Biochemist: The target is endoribonuclease L-PSP from Propionispira: MRLNQDEPVVHSDVIYISNQMSTFSPNLGEQTYKTLKQMEIKLDRHHSNKYNIIKVNIYVPNLDYWSSMKDCYQNFFGSAQPNNSIIPTYDEQAPISFEMVAKKMTYANC

The starting minibinder is: SMKKMFKRALEEAREDVRVLGMSKEEYAERAMEAFKEDEDEAYDIFEPVLYKDVDGDEDEQEKYFEENKDELKKMFKEALKELLKEEN

The two are predicted to dock like this:
Amino acid sequence: MRLNQDEPVVHSDVIYISNQMSTFSPNLGEQTYKTLKQMEIKLDRHHSNKYNIIKVNIYVPNLDYWSSMKDCYQNFFGSAQPNNSIIPTYDEQAPISFEMVAKKMTYANC
Amino acid sequence: SMKKMFKRALEEAREDVRVLGMSKEEYAERAMEAFKEDEDEAYDIFEPVLYKDVDGDEDEQEKYFEENKDELKKMFKEALKELLKEEN
Repeated sequence: MRLNQDEPVVHSDVIYISNQMSTFSPNLGEQTYKTLKQMEIKLDRHHSNKYNIIKVNIYVPNLDYWSSMKDCYQNFFGSAQPNNSIIPTYDEQAPISFEMVAKKMTYANC
Repeated sequence: SMKKMFKRALEEAREDVRVLGMSKEEYAERAMEAFKEDEDEAYDIFEPVLYKDVDGDEDEQEKYFEENKDELKKMFKEALKELLKEEN
């Protein structure tokens, strides 16, 4: 089963987004930033933002990959810092991927 | 308008440089190479600008990019020149 489906699934005011890691750069931090930026555009298109993310799951082949991604991930989210789980797949053939569950902004957040 | 797109492109380039921590010169060089060699990567770099400043859904924004790519490339080169003029 492929996990590179990028289209958001939207039901009522909940948004589900899944992206495989961008390979634009050989640097894992830069790949992380690019991918999160693309996911942020999808959130914004569906009237959400990084402050309304309920959960982020990050799938990595092993936890050493996260060590290379962590600083850029934390810099991207800044004060938002959504709940997250780093999930080792133990499969070097599986791409790194992100899942996000978010809610739409209310008018008060606009 | 192309003027709004120019301002947004410059703003996005500044943010990219800040978060990635690379030099303005390195960023500009890599971005220009993408426009020459890898149009999918060029689209990805330009996507935040298209999203904010081109009406329609993603398919319409992709169509706008393809139909106007020479003009957009020129505008983005000017934004990068402006970025490189800024004091560090």

Every structure and binding outcome here is predicted rather than measured.

Tell me if D16S/R30A/E58K compromises binding. Binder D16 hydrogen-bonds to target Y33, R30 bonds with target S25 and E30, and E58 grazes target R45.

Structural biologist: Yes, predicted binding is compromised, and no reliable placement emerges. Losing the bonds from D16 and R30 is a plausible cause. The start remains our reference, the best design so far and the basis for each variant.

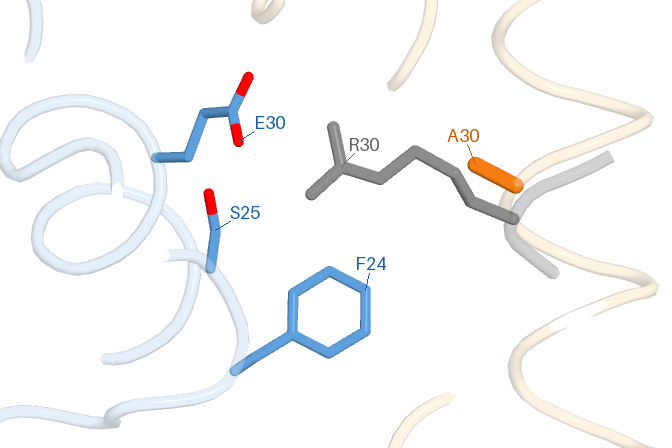
R30A overlaid on the earlier pose, with the old side chain gray, the new one orange and target F24, S25 and E30 blue. Each close-up shows one of several predicted models, with close polar atoms joined by dashes; some don't hold up in repeat predictions, and the text doesn't count them.

Biochemist: Determine whether binding rises after R30K/Y51H. R30 salt-bridges target E30, while Y51 lies against target I41, D44 and R45, hydrogen-bonding to the latter two.

Structural biologist: No, it is predicted to fall, and the docking becomes uncertain. Lysine may miss arginine's bonding geometry, or histidine may lack tyrosine's reach.

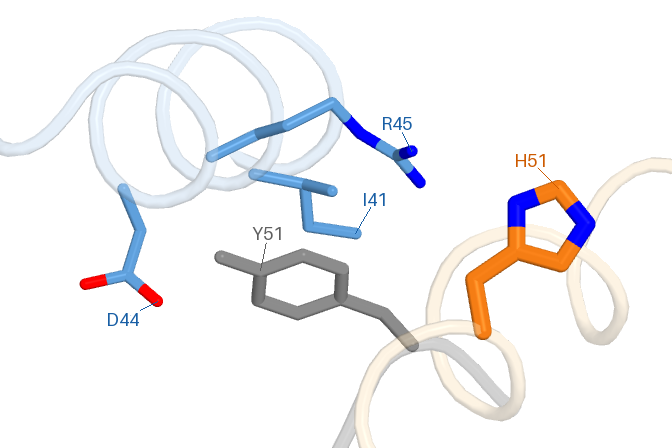
Y51H overlaid on the earlier pose, beside target I41, D44 and R45.

Biochemist: If M32E/K36E/Q61H were made, would it lose grip? Only Q61, in helix 4, has a steady contact, a hydrogen bond to target R45.

Structural biologist: No, its modelled grip would tighten, making it the reference. None of the new residues holds the target steadily. Binder D16 replaces E12 as the partner of target K37, and E41 leaves target F24, but neither clearly explains the gain.

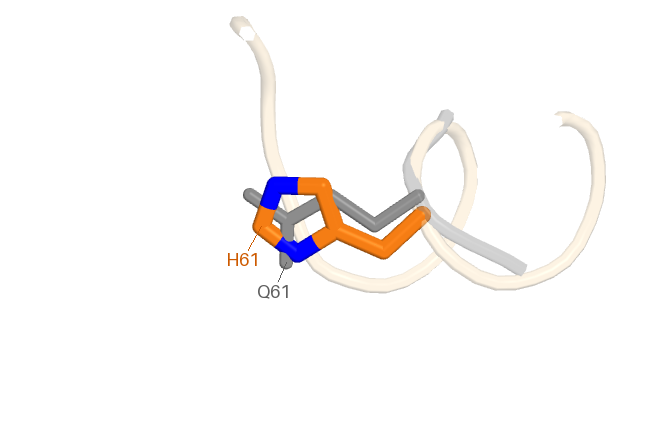
Q61H with the old binder overlaid on the new pose and no target residue nearby.

Biochemist: Tell me if A31V/E66K compromises binding. These positions, in helices 2 and 4, have no lasting target contact.

Structural biologist: It doesn't; it strengthens predicted binding and becomes the reference. Both positions stay out of contact. Binder E12 regains target K37 and K52 loses target D44, so any effect seems indirect.

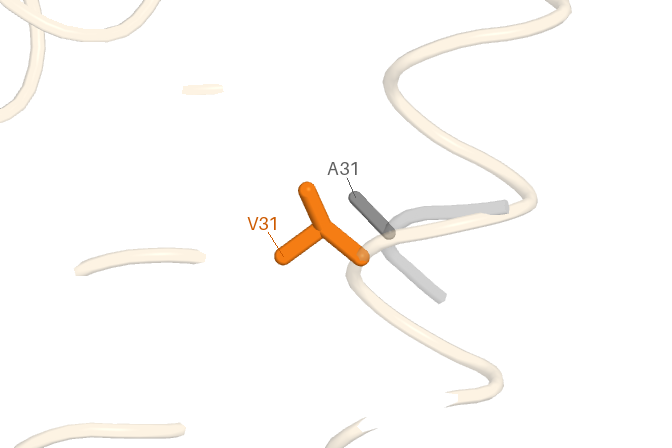
A31V, with no target residue nearby.

Biochemist: Determine whether binding rises after L20F/Y43N/E47D. L20 rests on target E30 and Y33, E47 rests on target I41, and Y43 has no steady partner.

Structural biologist: No, it falls sharply in the prediction, leaving no dependable pose. Phenylalanine may crowd the site, or the shorter aspartate may miss target I41.

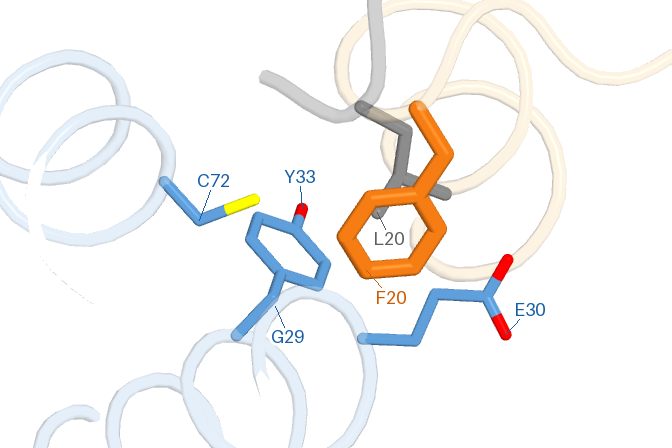
L20F beside target G29, E30, Y33 and C72.

Biochemist: Would D44E/Y51L lose grip? Binder D44 salt-bridges target K34, and Y51 spans target I41, D44 and R45.

Structural biologist: Yes, its computed grip would loosen greatly. E44 keeps the bridge, but L51 reaches only target I41, which binder E47 no longer touches. That suggests tyrosine's ring and hydroxyl are the costly loss.

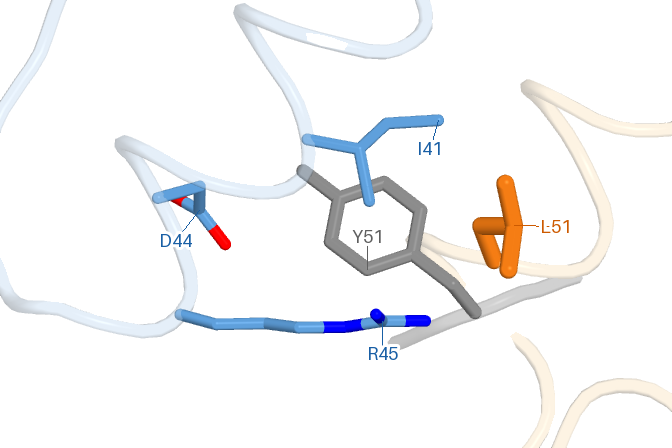
Y51L beside target I41, D44 and R45.

Biochemist: Tell me if L20T/E47K compromises binding. L20 sits against target E30 and Y33, and E47 against target I41.

Structural biologist: Yes, predicted binding suffers badly, with no trustworthy placement. Threonine offers less nonpolar surface and lysine reverses a charge. Together with L20F/Y43N/E47D, this suggests at least one position needs a close fit.

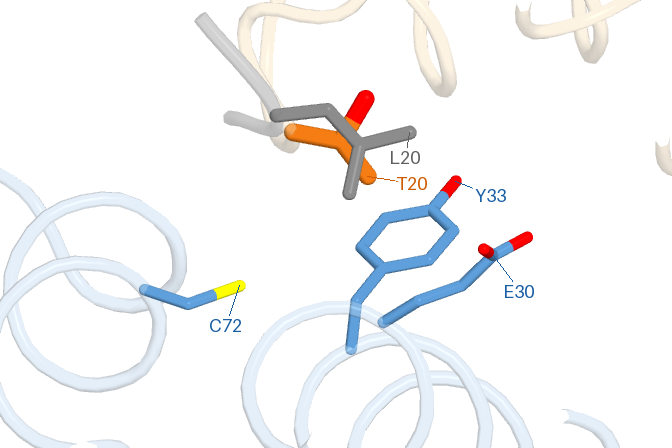
L20T beside target E30, Y33 and C72.

Biochemist: Determine whether binding rises after D16Y/E47G/Y51F. D16 bonds with target Y33 and K37, E47 and Y51 share target I41, and Y51 hydrogen-bonds to target D44.

Structural biologist: No, computed binding falls, and the binder shifts. Y16 meets target E30 and Y33, but G47 and F51 disengage, and V19 loses target C72. Removing a side chain and a hydroxyl probably unmoors helix 3.

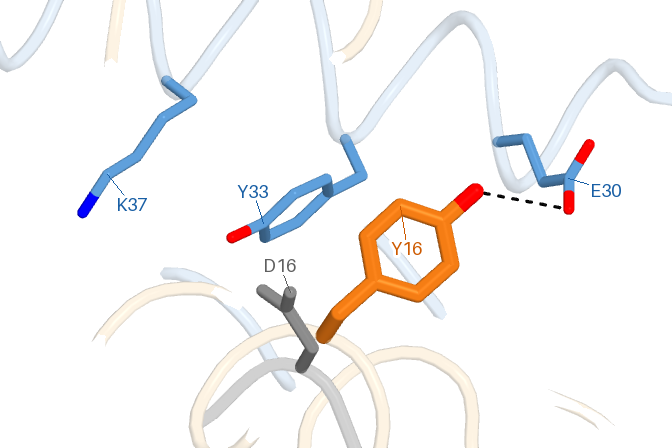
D16Y beside target E30, Y33 and K37.

Biochemist: If E29K/E32M/K66E were made, would it lose grip? None of these residues consistently touches the target.

Structural biologist: Yes, its predicted grip would loosen greatly. The replacements make no steady contacts either, so the interface offers no explanation, although two of them undo substitutions carried forward earlier.

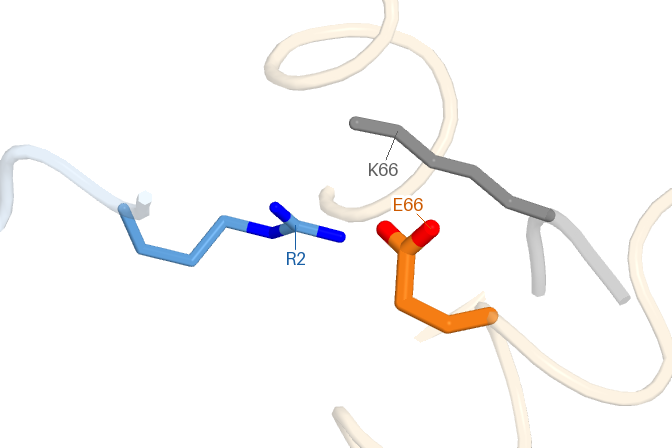
K66E with target R2.

Biochemist: Tell me if E12Q/I45E compromises binding. E12 salt-bridges target K37, while I45 has no regular partner.

Structural biologist: Yes, modelled binding is compromised. Q12 only brushes target Y33 and K37, and E45 takes target K34 from binder D44. One bridge apparently disappears while another merely changes hands.

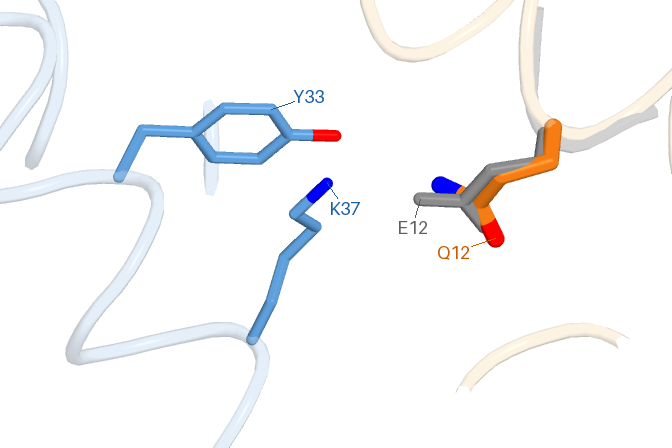
E12Q beside target Y33 and K37.

Biochemist: Determine whether binding rises after V19I/P48L/Y51I. V19 nestles among target Y33, C72, N75 and F76, P48 meets target K37 and I41, and Y51 covers target I41, D44 and R45.

Structural biologist: No, it is expected to fall steeply, and no convincing complex forms. Larger residues may not fit at 19 and 48, and isoleucine cannot supply tyrosine's hydrogen bond.

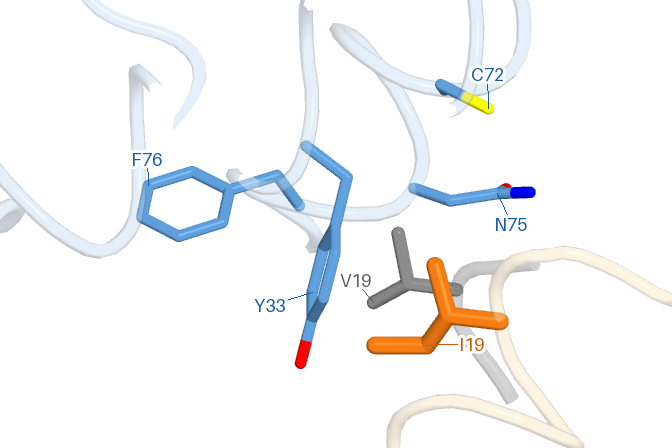
V19I among target Y33, C72, N75 and F76.

Biochemist: Would E12Q/E15V/D40V lose grip? E12 pairs with target K37 and E15 with target K50, while D40 has no stable contact.

Structural biologist: Yes, its modelled grip would loosen. Q12 hydrogen-bonds to target Y33, V15 skims that ring, and V40 stays unengaged. The new bond probably cannot repay the lost salt bridges.

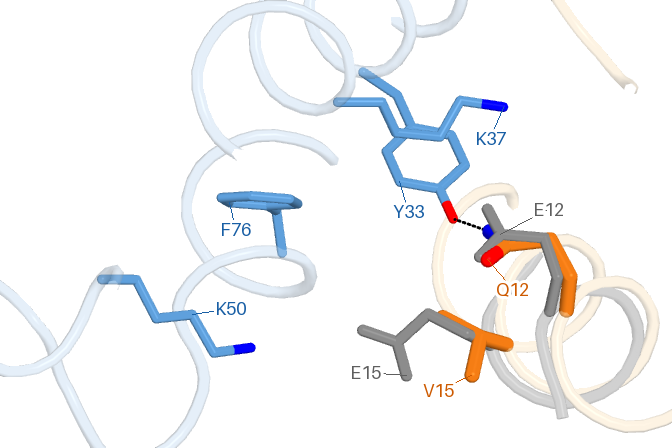
E12Q/E15V beside target Y33, K37, K50 and F76.

Biochemist: Tell me if E12K/D44Y/E62D compromises binding. Binder E12 and D44 pair with target K37 and K34 respectively, and E62 lacks a steady partner.

Structural biologist: It doesn't; predicted binding strengthens, and this becomes the reference. K12 and Y44 lie against those same lysines. E15 takes over from D16 in bridging target K37 and meets target Y33, though it nears the like-charged target E40. Aromatic packing and rearranged charge pairs may help, but no substitution can be credited alone.

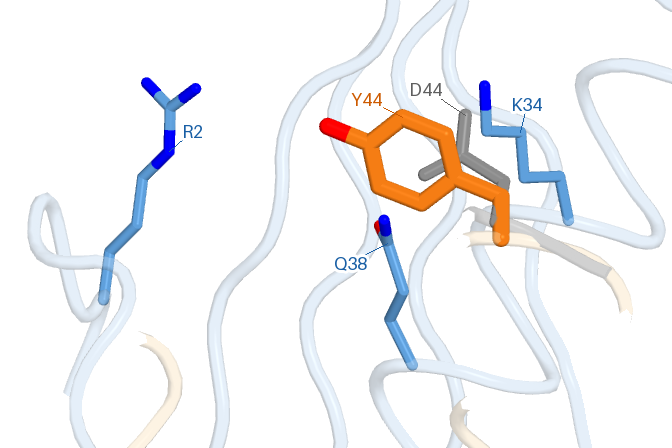
D44Y beside target R2, K34 and Q38.

Biochemist: Determine whether binding rises after E15A/V19L. E15 now holds target Y33 and K37, and V19 fills the patch around target C72 and F76.

Structural biologist: No, computed binding drops sharply, and the pose is unresolved. Alanine cannot form the salt bridge, and leucine, like isoleucine earlier, may be too large for valine's niche.

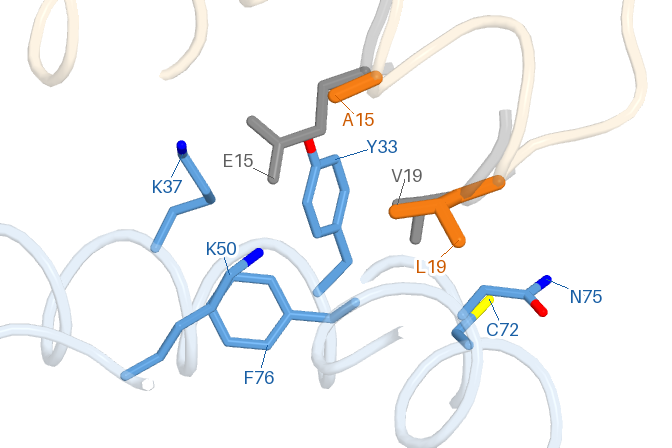
E15A/V19L overlaid on the earlier pose, near target Y33, K37, C72 and F76.

Biochemist: If M5L/F46M were made, would it lose grip? These residues, in helices 1 and 3, make no sustained target contact.

Structural biologist: No, its predicted grip would tighten, so it becomes the reference. Neither replacement engages the target, so contacts don't explain this; better packing within the binder is one possibility.

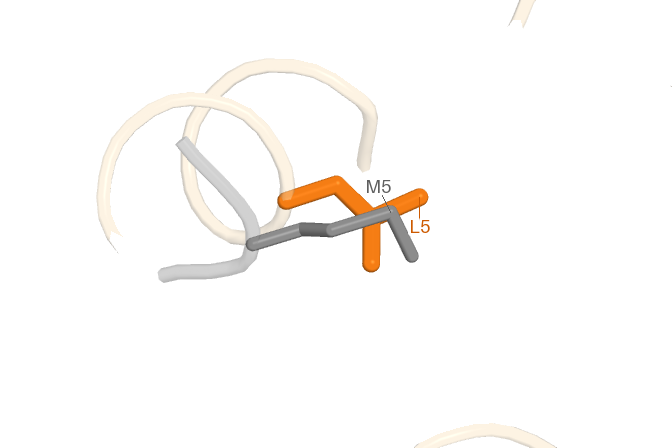
M5L, with no target residue nearby.

Biochemist: Tell me if Y43P/P48K compromises binding. Y43 now leans on target R2, and P48 on target K37 and I41.

Structural biologist: Yes, predicted binding is severely compromised, without a credible docking. A new proline may disrupt helix 3, and lysine would bring bulk and positive charge beside target K37.

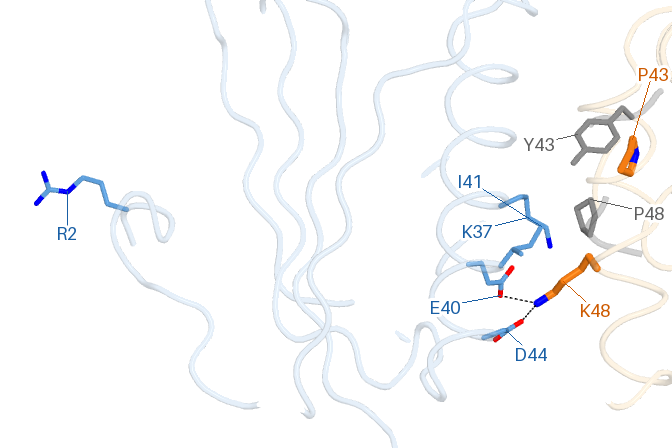
Y43P/P48K near target R2, K37, E40, I41 and D44.

Biochemist: Which design is best overall?

Structural biologist: The one accumulating M32E/K36E/Q61H, A31V/E66K, E12K/D44Y/E62D and M5L/F46M. It is predicted to be far better than the start, with a confidently modelled interface: SMKKLFKRALEKAREDVRVLGMSKEEYAERVEEAFEEDEDEAYYIMEPVLYKDVDGDEDEHDKYFKENKDELKKMFKEALKELLKEEN

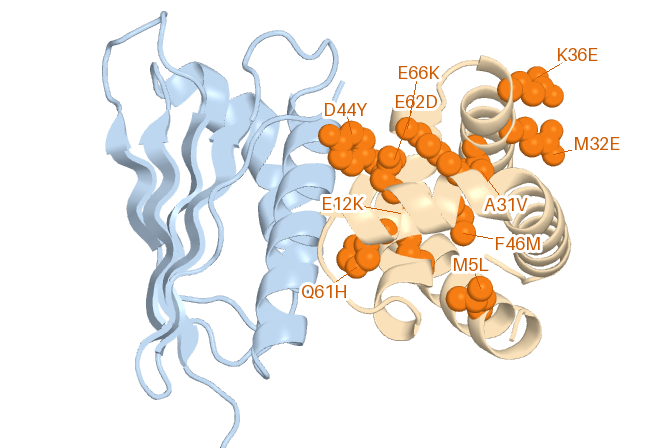
The final complex, with the target pale blue, the binder pale orange and side chains that differ from the start as orange spheres.

Biochemist: What does this target want from a binder?

Structural biologist: The predictions favor two anchors. On helix 1, compact V19 fits among target Y33, C72, N75 and F76, with aliphatic L20 alongside. Acidic D16 and E15 bond with target Y33 and K37 respectively. On helix 3, E47, P48 and Y51 cover target I41, with tyrosine supplying both a ring and a hydrogen bond to target D44.

Around these, they favor complementary charges: binder R30 with target E30, binder E41 with target K34, and binder D40 and D62 with target R2. The binder's aromatic Y43 and Y44 lie against target R2 and K34.

They disfavor variants that enlarge V19 or P48, replace L20, R30, E47 or Y51, strip the charge from E15 or D16, or put proline at 43, though all these substitutions come bundled with others. Positions outside the interface also deserve attention, since changing only those can move predicted binding either way.